Researcher: The site on this Thermus response regulator mixes exposed hydrophobic side chains with acidic and basic ones, so a binder has to cover a greasy surface while accommodating charges of both signs.

The target sequence is: MRWAWVVDDSPERYEVLGLFLQSRWGVEAVRFSPEVPEDFGEAWVVSLDYHLAGCTALEALKRLPPERLAGRLYVVHSTAGLEATLLEDWLRKQGLEVIRYPYTLIRMEVRPKRRLGRSGPVQPPG

The starting 64-residue minibinder is: SLDEDFSELIREARGVMEARPEQAAELYEAARSVWQKYRPRFPRGARRRFDRAIEELRREAEAQ

Predicted structure:
């Protein structure tokens, strides 16, 4: 099973991030955590915010054994520019595949239309 | 609001382009694609403004 992990301490983002990862990389399941777990398991994609409750994703990832980081794509969805760059640089230095895809762009890309539950156009305000 | 959201999107895309020039083409294409999807929902004035913003973003991406 292809699955992904979303690390973000803002639960209101989970639906959007999950839909994005499913659409973009065809993952079949998505797990959500407010903190970096001890092991991402067989996840194909991990999407990371930088600022988490209690610590940063960078601090937490540095605590993990390197073998638990290998073998997957990392998406940095943080909008904290400099900090996101630091996380990306560190991940690349570990030899990991990483991209930056800011949450604002993800949110705009994944506008859920099926939330209405009926046939009909949705007109935005303005 | 949709206007504020798209303004933020442009700022973030530009910020990533400056930090990650190798991602510039991808970021521009993502922003352009989102803009085209939402463009019909904007009033004419905002539409012109964001059309110009996306063209500026294209030029910035090509300059990388």

How do they meet?

Modeller: Every structure and outcome here is computed, and none comes from a binding experiment. Binder helices 1 and 2 lie against the target's Pro102, Leu105 and Met108, while charged binder residues form salt bridges around that patch. Each variant is made from the best design so far and compared with it.

Researcher: What does D5R do?

Modeller: Predicted binding is reduced. Asp5, in binder helix 1, forms a salt bridge with the target's Arg107 and rests against its Met108. The arginine variant has no reliable placement. Trading an attraction for a like charge, with nothing to compensate, may be the cost.

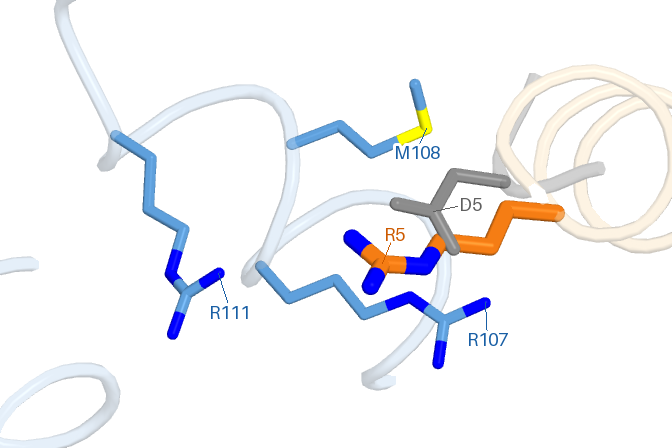
D5R is shown near target Arg107, Met108 and Arg111, with the old side chain gray, the new one orange and target residues blue. These views use one predicted model apiece and draw its polar contacts as dashes; the text counts only contacts that most of the models share.

Researcher: And Q23E, in helix 2?

Modeller: It ranks lower. Binder Gln23 lies against target Arg100 and hydrogen-bonds to its backbone. Glutamate cannot donate a hydrogen bond as the amide can, a plausible explanation, though the variant's structure is too uncertain to confirm it.

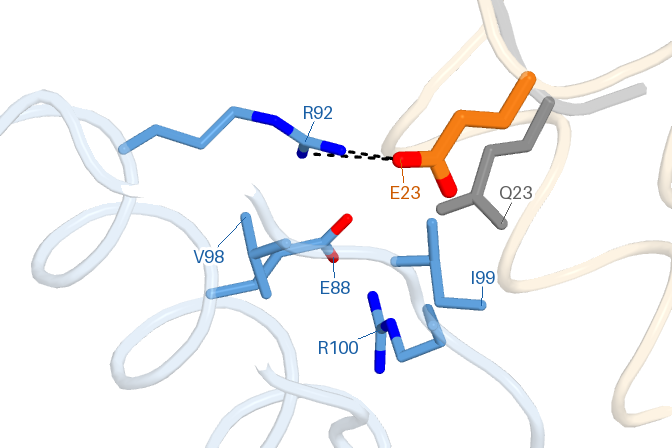
Q23E is shown with target Ile99 and Arg100.

Researcher: How does V34F fare?

Modeller: Predicted binding is greatly reduced. Val34, in helix 2, sits against the target's Met108 and Glu109. No dependable arrangement emerges with phenylalanine, whose ring may be too large for that space.

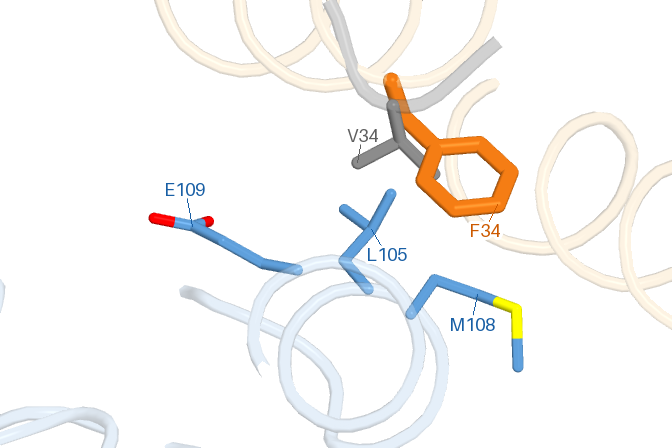
V34F is shown beside target Leu105, Met108 and Glu109.

Researcher: What about L2H/V16I?

Modeller: The pair ranks lower. In helix 1, Leu2 only grazes target Met108, while Val16 contacts target Arg100 and Pro102. The new contacts are uncertain, and the effects of the more polar histidine and the larger isoleucine cannot be separated.

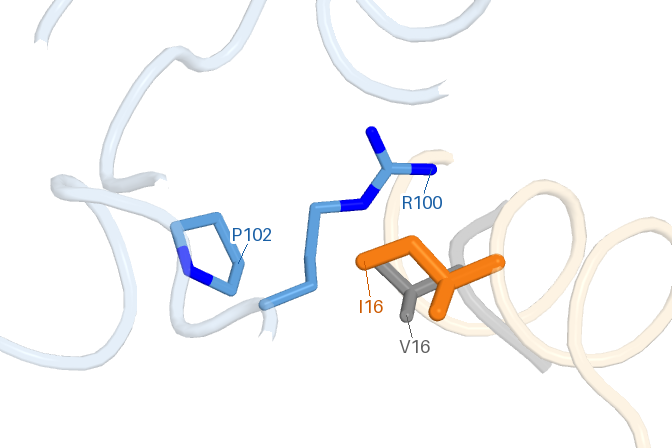
V16I is shown with target Arg100 and Pro102.

Researcher: And F6Y/E26D/Y38N?

Modeller: This ranks far lower. Binder Phe6 brushes target Met108, Glu26 pairs with target Arg24, and Tyr38 lies against target Met108 and Arg111, hydrogen-bonding to the Met108 backbone. The variant cannot be placed with confidence. Shorter side chains at 26 and 38 might fail to reach their partners, but no substitution is isolated.

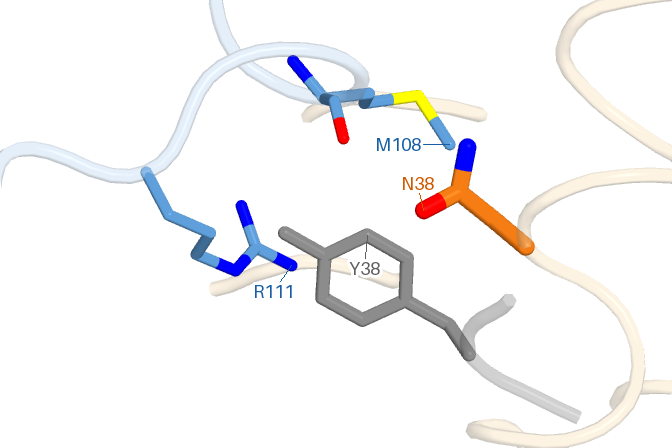
Y38N is shown with target Met108 and Arg111.

Researcher: What happens with L27V?

Modeller: Predicted binding is greatly improved, and this becomes the best design so far. Leu27, in helix 2, has only glancing contacts with the target's Arg100, Pro102 and Leu105, and valine keeps just the one with Leu105. These contacts do not explain the gain.

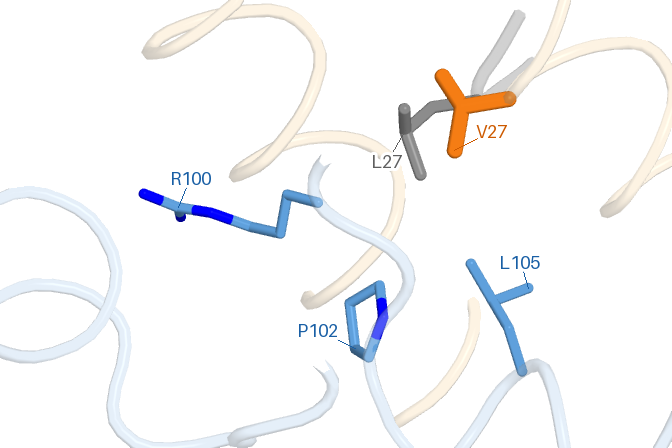
L27V is shown near target Arg100, Pro102 and Leu105.

Researcher: With Val27 carried forward, what does E12K do?

Modeller: It ranks far lower. Glu12, in helix 1, rests on target Thr79 and Pro102, and the lysine variant has no trustworthy fit. A positive charge may be unwelcome at this arginine-rich site, although Glu12 has no salt bridge to lose.

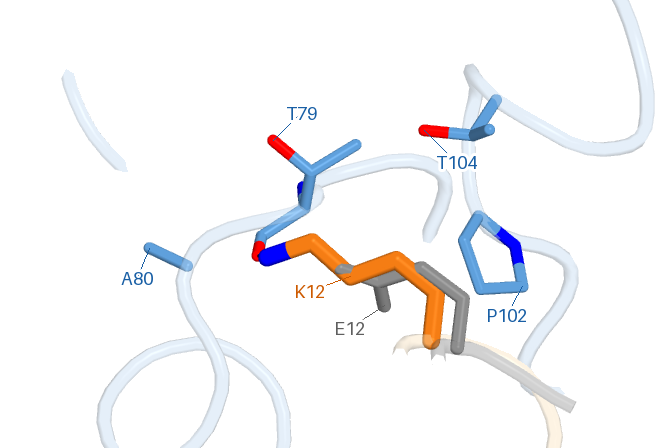
E12K is shown with target Thr79, Pro102 and Thr104.

Researcher: And F6M/V27L/K37R?

Modeller: Predicted binding is sharply reduced. Binder Phe6, now settled against target Met108, gives way to a methionine that only skims it. Position 27 still grazes target Leu105, and Arg37 keeps the lysine's hydrogen bond to the backbone of target Glu109. Undoing L27V may contribute, but all three substitutions come together.

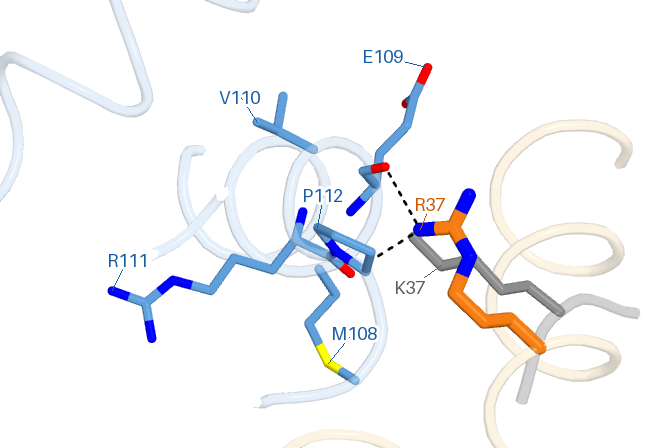
K37R is shown with target Met108, Glu109 and Arg111.

Researcher: How about D5E/L9A/Q23E?

Modeller: The variant ranks much lower. Beforehand, binder Asp5 pairs with target Arg107, Leu9 covers target Leu105 and Met108, and Gln23 meets target Ile99 and the Arg100 backbone. Afterwards the binding geometry is unresolved. Alanine probably sacrifices hydrophobic coverage, and Q23E is unfavorable alone in the starting design, but their shares are unknown.

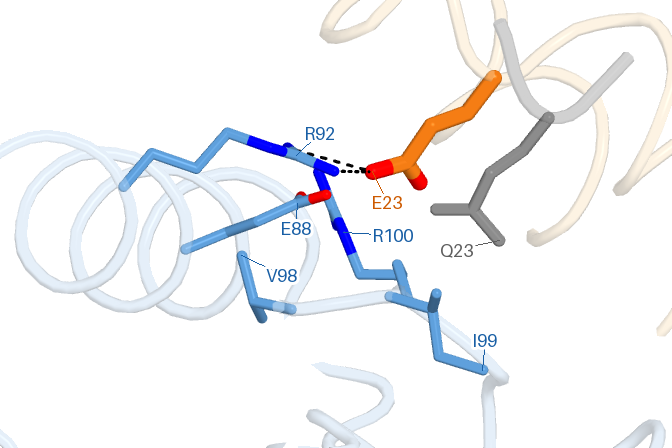
Q23E is shown near target Arg92, Ile99 and Arg100.

Researcher: What does F6M/L9M give?

Modeller: Predicted binding is improved, and both substitutions are carried forward. In helix 1, Met6 keeps the contact with target Met108, and Met9 keeps those with target Leu105 and Met108. Binder Glu8 loses its hydrogen bond to target Thr104. Flexible methionines may mold better to this patch, though neither can be credited alone.

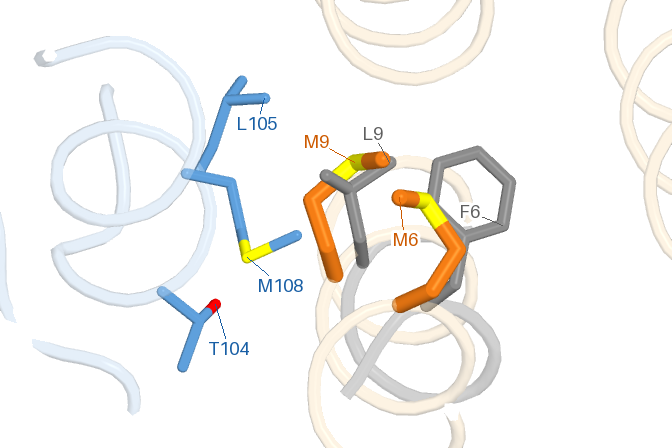
F6M/L9M is shown with target Thr104, Leu105 and Met108.

Researcher: And D5K/A13V/V27L?

Modeller: It ranks higher and becomes the best design so far. Binder position 5 loses its salt bridge, but the lysine lies along target Arg107 and Met108. Val13, in helix 1, reaches target Leu105, where alanine has no stable contact. Leu27 now meets target Tyr101, and Met9 adds target Thr104. The broader packing may outweigh the lost charge pair, so this does not show that lysine itself helps.

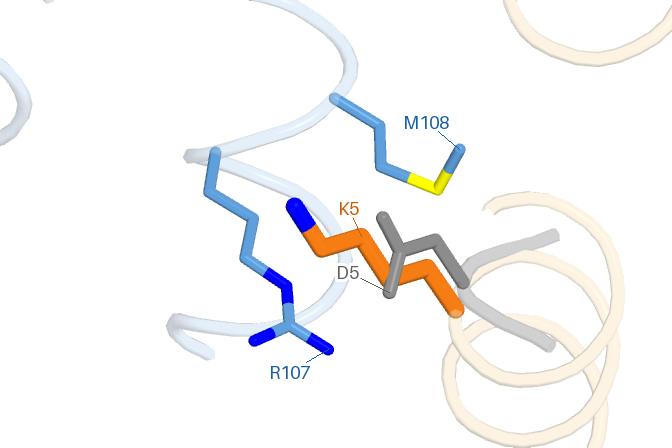
D5K is shown beside target Arg107 and Met108.

Researcher: From there, what about M9L/A30E?

Modeller: Predicted binding is greatly reduced. Binder Leu9 holds target Leu105 and Met108 but loses Thr104, and Leu27 loses target Tyr101. In helix 2, Glu30 keeps the alanine's contact with target Leu105 but also presses against target Glu109. Repulsion between the acids and thinner packing could both matter.

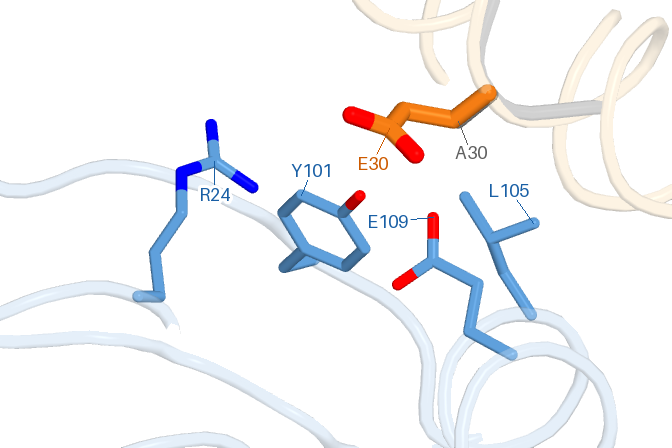
A30E is shown with target Tyr101, Leu105 and Glu109.

Researcher: What does E18R do?

Modeller: Predicted binding is essentially unchanged, so Glu18 stays. Neither side chain at this helix 1 position makes lasting contact with the target, which probably explains why the charge reversal is tolerated.

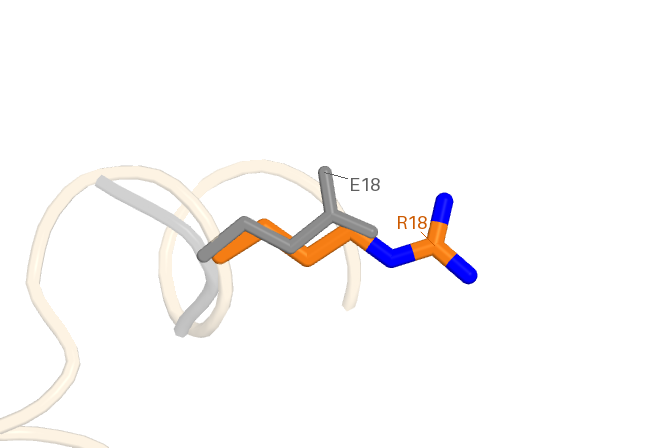
E18R is shown with no target residue near enough to draw.

Researcher: And K37R alone?

Modeller: It ranks about the same, and Lys37 stays. From helix 2, either side chain hydrogen-bonds to the backbone of target Met108 and Glu109, so both long donors seem to serve. This suggests that K37R is not the main problem in F6M/V27L/K37R.

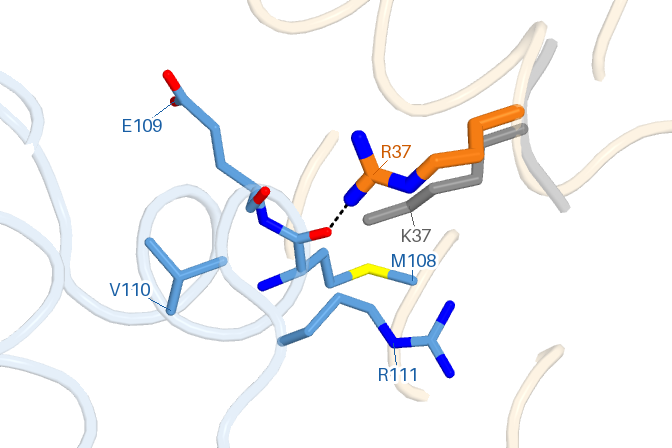
K37R is shown beside target Met108 and Glu109.

Researcher: How does K5I/E12R fare?

Modeller: It ranks far lower. Binder Ile5 retains target Met108 but loses Arg107. Where Glu12 touches target Thr79, Pro102 and Thr104, arginine keeps only Thr79. Binder Arg20 and Leu27 also lose their packing against target Arg92 and Tyr101, respectively. Together with E12K, this suggests that position 12 disfavors a long basic residue, though K5I may contribute.

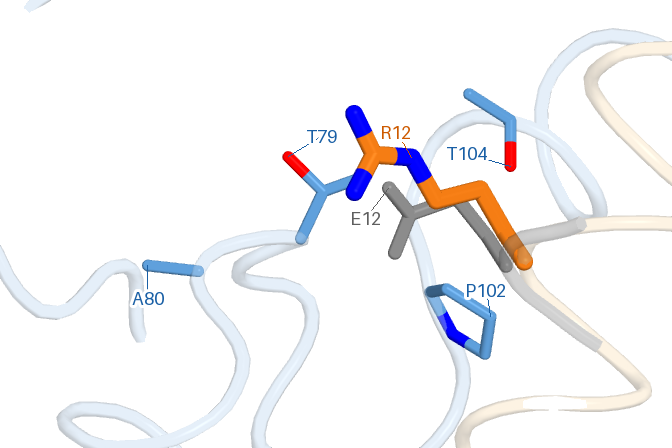
E12R is shown with target Thr79, Pro102 and Thr104.

Researcher: What about R20Y/A30L?

Modeller: Predicted binding is much reduced. Arg20, in the binder's loop, forms salt bridges with target Glu88 and Asp89, despite the like charge of nearby Arg92. Tyrosine keeps the packing but offers hydrogen bonds instead. Leu30 extends beyond target Leu105 to target Arg24 and Tyr101, while binder Glu12 and Glu26 gain hydrogen bonds to target Thr104 and Tyr101, respectively. Lost charge pairing or crowding at 30 may outweigh these additions.

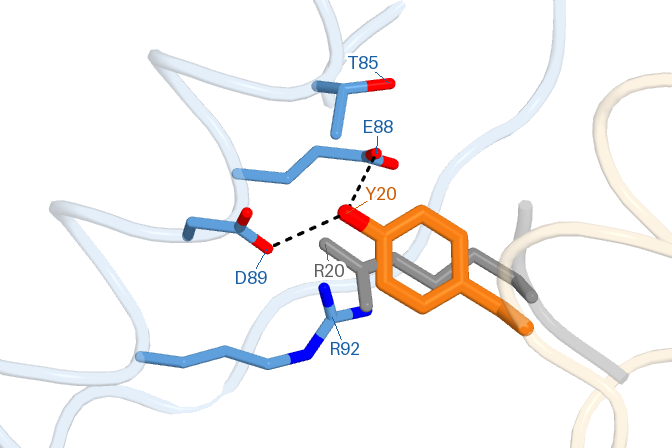
R20Y is shown with target Glu88, Asp89 and Arg92.

Researcher: And V16A/A30L?

Modeller: This ranks far lower. Binder Ala16 still touches target Arg100 and Pro102, Leu30 adds target Tyr101 to its Leu105 contact, and binder Glu26 gains a hydrogen bond to Tyr101. The contacts do not explain the drop. Bulk at 30 is a recurring suspect, but a smaller residue at 16 could also cost something.

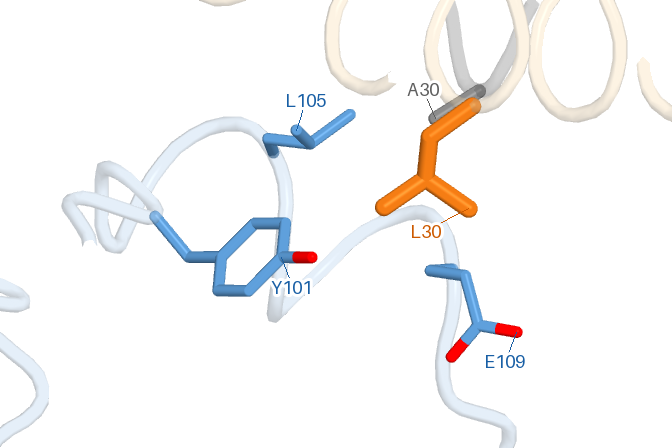
A30L is shown with target Tyr101, Leu105 and Glu109.

Researcher: Which design is best overall?

Modeller: The one carrying D5K/F6M/L9M/A13V, with position 27 back at leucine. It ranks far higher than the start, and its interface is confidently predicted.

Its sequence is: SLDEKMSEMIREVRGVMEARPEQAAELYEAARSVWQKYRPRFPRGARRRFDRAIEELRREAEAQ

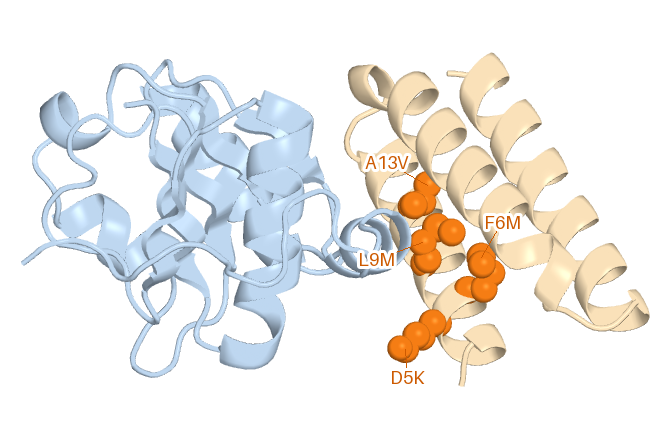
The final complex shows the target in pale blue and the binder in pale orange, with side chains that differ from the start as orange spheres.

Researcher: What does this target want from a binder?

Modeller: The predictions favor hydrophobic coverage of target Leu105 and Met108, supplied by binder Met6, Met9, Val13, Ala30 and Val34, with Tyr38 alongside. Binder Glu12 and Val16 cover target Pro102. Position 27 depends on its surroundings: valine is favored in the starting design, while leucine reaches target Tyr101 in the final one.

Around that core, the favored design pairs binder Arg20 with target Glu88 and Asp89, and binder Glu8, Glu22 and Glu26 with target Arg107, Arg92 and Arg24, respectively. Glutamine at 23 and lysine or arginine at 37 hydrogen-bond to the target's backbone.

The predictions disfavor a basic residue at 12, glutamate at 23, phenylalanine at 34 and, in the starting design, arginine at 5. Larger residues at 30 also look risky, though they appear only alongside other substitutions. Extra contacts alone do not ensure better predicted binding.